# Reading a nanobody's interface with KdsC, mutation by mutation

The target is 3-deoxy-D-manno-octulosonate 8-phosphate phosphatase KdsC, from Succinivibrionaceae.

Target sequence: MMEKIDTCYGPIDAAIFEKLKNIELIIFDVDGTLTDAGVYLDAKDGEYKKFNTKDGLGIMNLLKSGLKAAVITGRTSPLTVRRMKEVHIDYILQGQLDKGPALDKLCNDFNLTPDKIAVIGDDLNDLPLFQRVGFSACPKDAHSYIQKIASIVLHRDGGHGAGRELCDLLMMAHGLLNTDGGPK

Starting nanobody, numbered sequentially along the chain: QVQLVESGGGLVQAGGSLRLSCAASESIFSFSAMGWFRQAPGPEREFVATITTRIGITYYRNSVKGRFTISRDNAKNTVYLQMNNMKPEDTAVYYCAAAEYGYSYRASSFDYWGQGTQVTVSS

Predicted starting complex, target first:
């Protein structure tokens, strides 16, 4: 019987926390992870993205603690840059149709190996990261194949707190947050 | 306003040791990380070492691993760089830096900087 740790997100295998203790950086996908995967357009070339404030606070708390965050995304949008500046992520790789080379660049720039890196993503374009990083997570509503291979399927949906959930779990694993979600 | 004040620079013979200090004007826990960069003749500041203030994870430029040690004293709001077995190529102006939020290996990730202290290693 696998040992479980009770958290504010429910019971989670103790083995997951052991893996998270080694993680120093989270790579976020954007669409379908920090958003609900909605594409919001108007008839006059307007484009909109809906981000979640709970994810934002999770990211800011993570970064303030000394843990690191980055974005690797296939789309290019000034909205992503604007939102990431608000939450203090300043390492953003957009337009990455193949995320494998992007991971190489990130590892060099952060002086990290992939075993120190977690990824959260929701779809098949994240496979090059999932296959190489030390820990992979996906939102509850991620693509079914991604759910099958991820280290954890989170309890929250994309754009509805999945990013926050991974941030909190990582902070709990480093002893920076109580497992009930309260501050230390 | 945040102030970072370096001290401990000077002249040292090759193989010698020197300890740099960086005192912050506020608690170091108001930053996610503090560290050291250096600038030899040329335009770019080179990463040397960082420490995350709450977690205590240290990072080093490969060329200084095993010779330099970064540490912190929370009570004094001070970060140290112990430099051992120094080489002529370590000659540079050393800058203390602090990041408020996440950072990379690059100087552009750091928000606050000290005035710099000269370190010269003679052969």

All structures here, and all verdicts on whether a mutation strengthens, weakens or preserves binding, come from computation rather than measurement.

## 1. Y103S

What happens when a large tyrosine in the binder's CDR3 becomes a small serine? Predicted affinity rises sharply, and Y103S enters the working design.

The tyrosine lay against the target's K68 and hydrogen-bonded to it, whereas serine bonds to the target's D90. Elsewhere, binder Y105 moves from target N111 onto K68, and binder S30 loses a backbone hydrogen bond to target K64. A short hydroxyl side chain suits an aspartate partner, and removing the ring may also let the loop settle more comfortably.

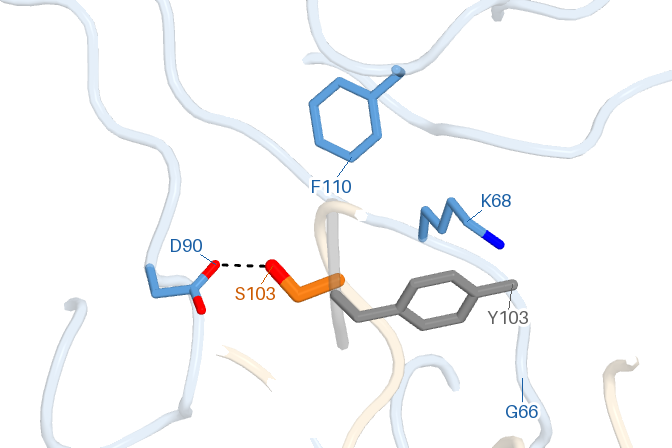
Y103S near target G66, K68, D90 and F110, with the old side chain gray, the new one orange and target residues blue. These views use one predicted model apiece and draw its polar contacts as dashes; the text counts only contacts that most of the models share.

## 2. Y101S

How does the same exchange fare two places earlier in CDR3? Y101S is predicted to bind far worse and is dropped.

This ring rests against the target's M60, L63, K64 and H88. Serine offers only a hydrogen bond to H88, and binder Y105 also comes away from target K68. The broad, partly hydrophobic patch probably needs more covering than a hydroxyl can provide.

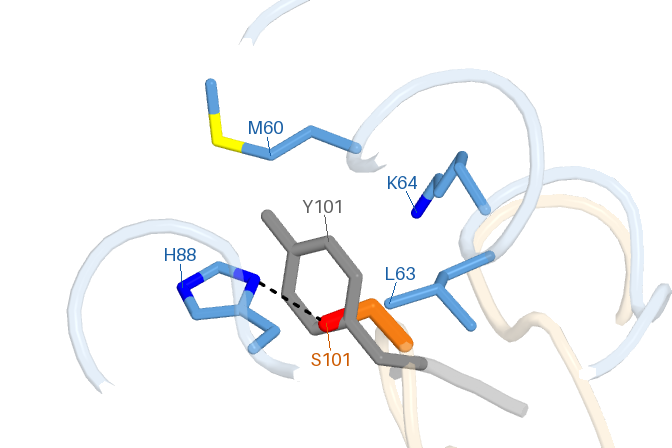
Y101S beside target M60, L63, K64 and H88.

## 3. S32N

What if a CDR1 serine grows into an asparagine? The mutation is computed to be strongly unfavorable, so serine stays.

S32 sits against the target's K64. Asparagine keeps that contact, reaches target L63 and G66, and hydrogen-bonds to the L63 backbone, while binder R106 gains contact with target Y91. These additions do not explain the result, though burying an amide can cost more in lost hydration than its new bonds repay.

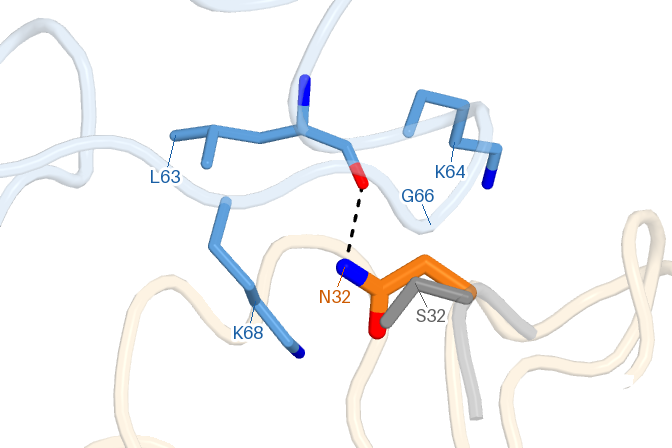
S32N with target L63, K64, G66 and K68.

## 4. R54T

Does it matter whether CDR2 carries arginine or threonine at position 54? With R54T, predicted affinity falls, and the working design keeps arginine.

R54 only grazes the target's K64, S65 and L176, and threonine still brushes the latter two. So faint a difference leaves the cause unclear; arginine's charge or reach may count.

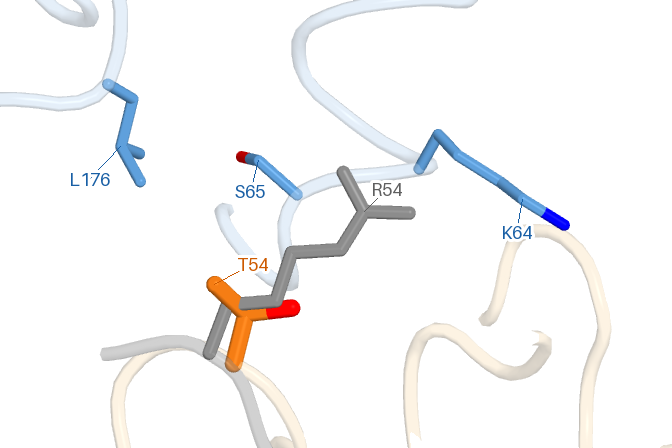
R54T next to target K64, S65 and L176.

## 5. G102V

What comes of giving a CDR3 glycine the side chain of valine? By the model, this variant is less likely to bind, and it is set aside.

Glycine lies at the edge of contact with target L63, L67 and K68, while valine presses on target G66. A branched nonpolar group may crowd this spot or restrict the backbone shapes open to the loop.

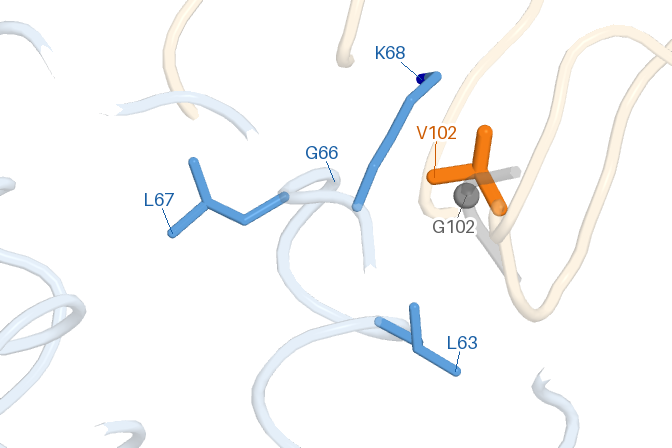
G102V among target L63, G66, L67 and K68.

## 6. I57V

How does trimming a single carbon from a CDR2 isoleucine play out? I57V is predicted to be very harmful and is not kept.

Isoleucine leans on the target's E24, which valine scarcely reaches. Glutamate has a hydrocarbon stem beneath its charged tip, and the longer isoleucine plausibly covers it better.

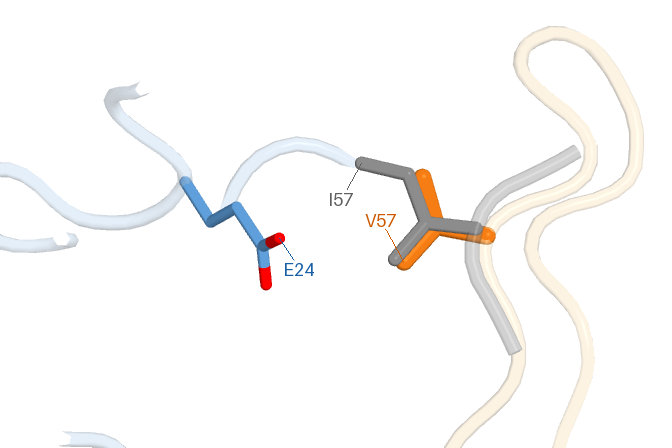
I57V beside target E24.

## 7. T52A + Y105A

Suppose a CDR2 threonine and a CDR3 tyrosine both become alanine: what then? The pair is predicted to be roughly harmless, but with no clear gain the working design stays as it is.

Alanine at 52 touches target G66, as threonine did. Alanine at 105 gives up the tyrosine's contacts with target K68 and F110. Meanwhile, binder S30 regains its backbone hydrogen bond to target K64, and binder I55 and R106 meet target G66 and Y91, respectively. Gains may offset losses, but the effects of the two mutations cannot be separated.

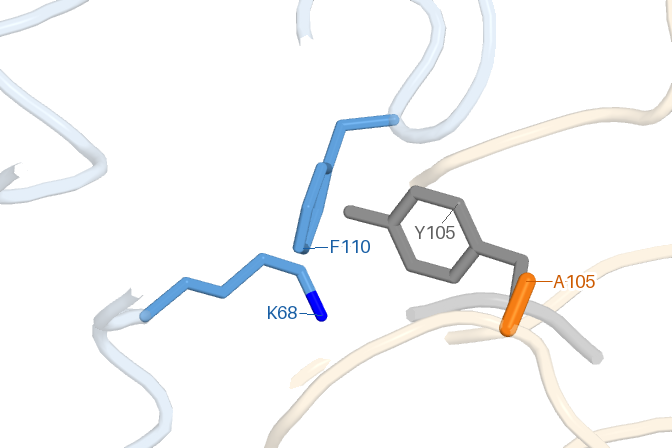
Y105A with target K68 and F110.

## 8. G102I

How does isoleucine do in place of the CDR3 glycine? Predicted affinity falls, and the mutation is discarded.

Like valine, it meets target G66, where glycine only skimmed the neighboring residues. Binder S103 and S104 also pick up contacts with target I89 and Y91, respectively. That extra packing apparently fails to repay the cost of fitting a branched hydrophobic group here.

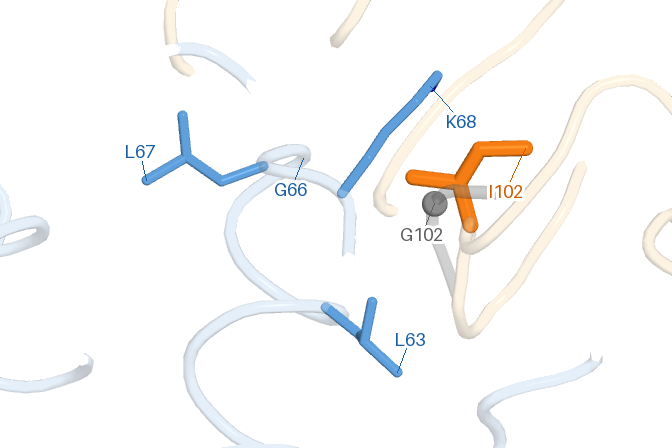
G102I near target L63, G66, L67 and K68.

## 9. T52Y

What does an aromatic ring do at position 52 of CDR2? T52Y is computed to be unfavorable, so threonine remains.

Tyrosine retains the contact with target G66 and extends to K68, while binder I55 also meets G66. No lost contact accounts for the decline. Perhaps the ring crowds the target's K68, which binder Y59 and Y105 already touch.

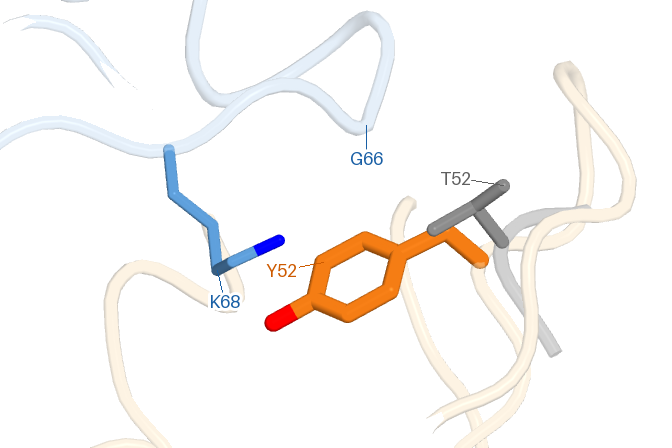
T52Y alongside target G66 and K68.

## 10. Y59L

What follows when the CDR2 tyrosine becomes leucine? The variant is predicted to bind worse and goes no further.

Y59 hydrogen-bonds to target E24 and lies along target K68. Leucine does neither and instead touches target F110 and N111. Tyrosine seems suited to two jobs here, offering a hydroxyl to the acid and a flat face to the lysine.

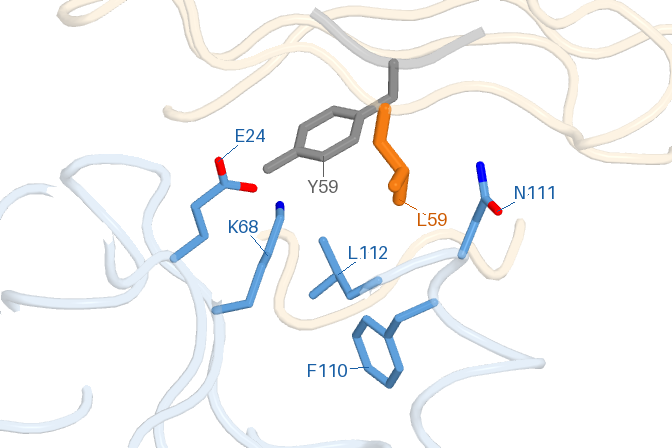
Y59L with target E24, K68, F110, N111 and L112.

## 11. G102L

Leucine branches farther from the backbone than valine or isoleucine, so how does it fare at 102? G102L is also predicted to be harmful, leaving the working design unchanged.

Like glycine, leucine makes only glancing contact with target L63, L67 and K68, and binder S30 recovers its backbone bond to target K64. The contacts show no obvious cause, but the three substitutions together suggest that hydrophobic bulk is unwelcome here.

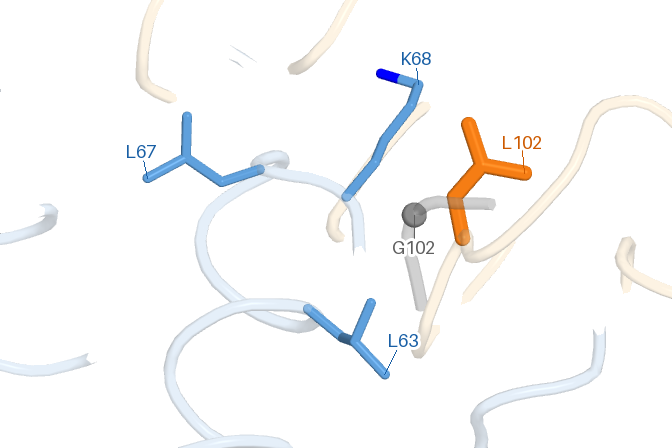
G102L beside target L63, L67 and K68.

## 12. S104V

What if S104 in CDR3 trades its hydroxyl for valine's methyl groups? Predicted affinity falls steeply, and serine is retained.

Serine sits against target F110. Valine lies against target K68 instead, and binder Y105 loses its own contact with that lysine. The mutation may disturb the loop's arrangement, so that the cost spreads to a neighbor.

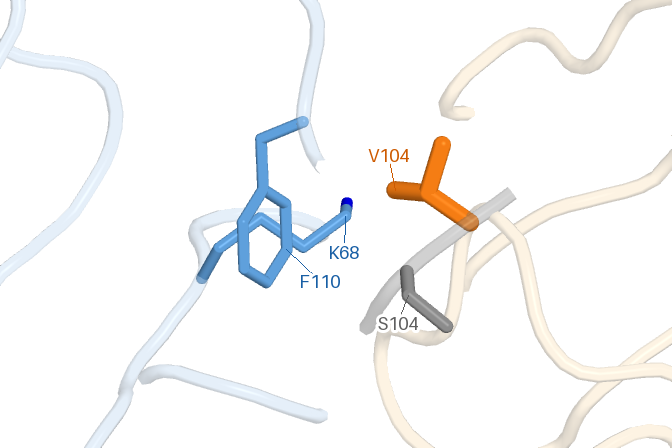
S104V with target K68 and F110.

## 13. I55L

What is the effect of swapping a CDR2 isoleucine for its isomer? I55L is predicted to bind better and joins Y103S in the working design.

Isoleucine nestles against the target's L67 and L176. Leucine keeps both and adds target H174. Since size and hydrophobicity hardly change, the benefit probably comes from shape, with leucine's forked end fitting this largely nonpolar patch more fully.

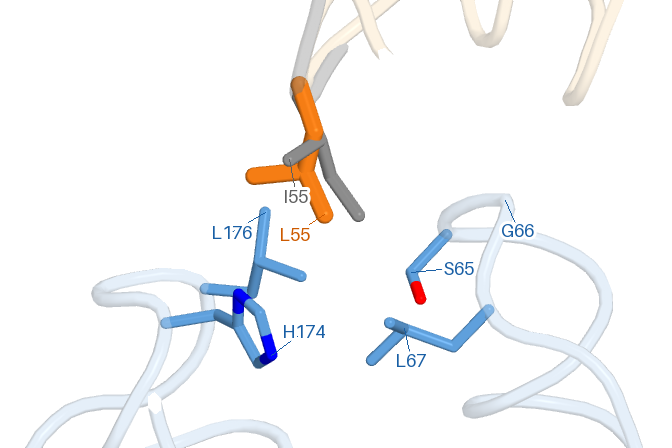
I55L among target S65, G66, L67, H174 and L176.

## 14. S104W

Back in CDR3, how does tryptophan do at 104? By the model, the variant is much less likely to bind, and it is not carried forward.

In the current working design, S104 hydrogen-bonds to target D90 as well as touching F110. Tryptophan exchanges these for target G66 and K68. Binder Y105 gains target Y91 but loses its hydrogen bond to the F110 backbone. As with valine, a larger, less polar residue appears to upset this stretch of the loop.

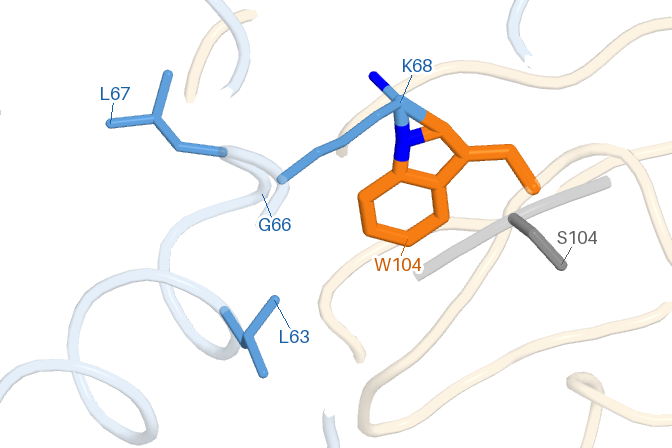
S104W, with the old binder laid onto the new pose, near target L63, G66, L67 and K68.

## 15. G102S + S109R

What happens when CDR3 receives a serine at 102 and an arginine at 109 together? The pair is computed to be favorable, and both enter the working design.

G102 has no lasting target contact at this stage. S102 touches target G66, hydrogen-bonds to K68 and forms a backbone-to-backbone bond with L63. At binder position 109, serine's hydrogen bond to target D90 gives way to an arginine that lies against the aspartate and forms a salt bridge. A small polar residue may fit where hydrophobic ones did not, and a positive charge complements D90, but neither mutation can be credited alone.

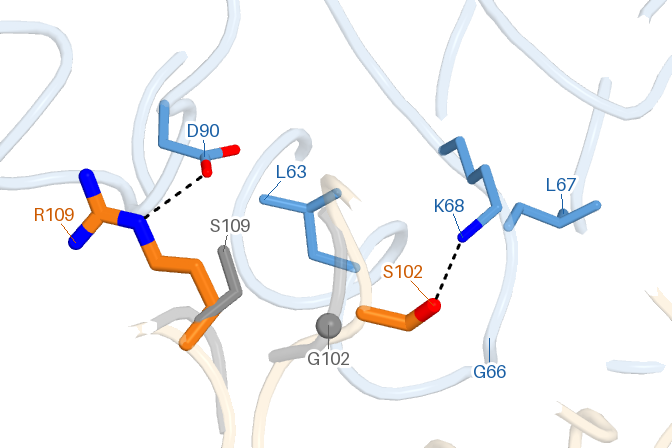
G102S + S109R with target L63, G66, L67, K68 and D90.

## 16. Y59F

What if Y59 in CDR2 keeps its ring and sheds its hydroxyl? Y59F is predicted to bind far worse, so tyrosine stays.

The hydrogen bond to target E24 and the contact with K68 disappear, and phenylalanine lies against target D109 and F110. The binder's framework residue Y60 loses its backbone bond to target N111, and binder Y105 loses both its K68 contact and its bond to the F110 backbone. Leucine also lacked the hydroxyl and turned toward F110, which suggests that the E24 bond helps hold this side of the binder in position.

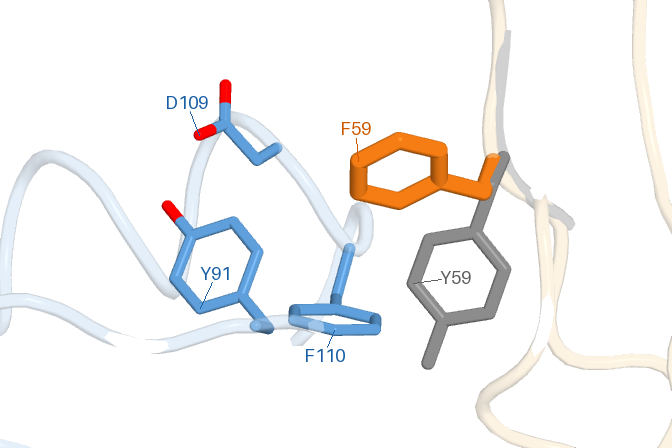
Y59F, with the old binder laid onto the new pose, near target Y91, D109 and F110.

## What the target asks of a binder

The best design carries I55L + G102S + Y103S + S109R. It is predicted to bind far better than the starting nanobody, and its interface is modelled with confidence.

Final sequence: QVQLVESGGGLVQAGGSLRLSCAASESIFSFSAMGWFRQAPGPEREFVATITTRLGITYYRNSVKGRFTISRDNAKNTVYLQMNNMKPEDTAVYYCAAAEYSSSYRASRFDYWGQGTQVTVSS

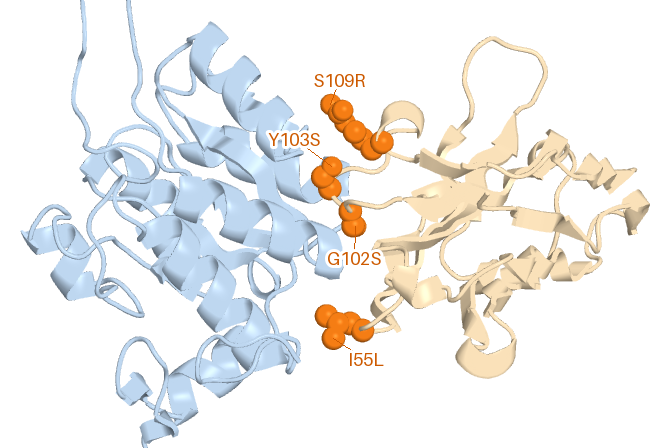
The whole final complex, with the target pale blue, the binder pale orange and the side chains changed by I55L + G102S + Y103S + S109R as orange spheres.

In CDR3, the predictions favor a large aromatic at 101, covering the target's M60, L63, K64 and H88, followed by small polar residues at 102 to 104 that hydrogen-bond to target L63, K68 and D90. That aspartate is a focus of the final interface, engaging binder S103, S104, R106 and R109, although the support for S102 and R109 comes only as a pair.

In CDR2, they favor leucine at 55 for the patch formed by target L67, H174 and L176. Isoleucine at 57 and tyrosine at 59 serve target E24, one by packing and the other through its hydroxyl. Arginine is preferred to threonine at 54, and compact side chains are preferred at 52 and at 32 in CDR1.

The predictions argue against hydrophobic bulk at 102 or 104, shortening 57, and removing the ring at 101 or the hydroxyl at 59. Added contacts alone are a poor guide: the favored side chains match the space and polarity of the surface they face.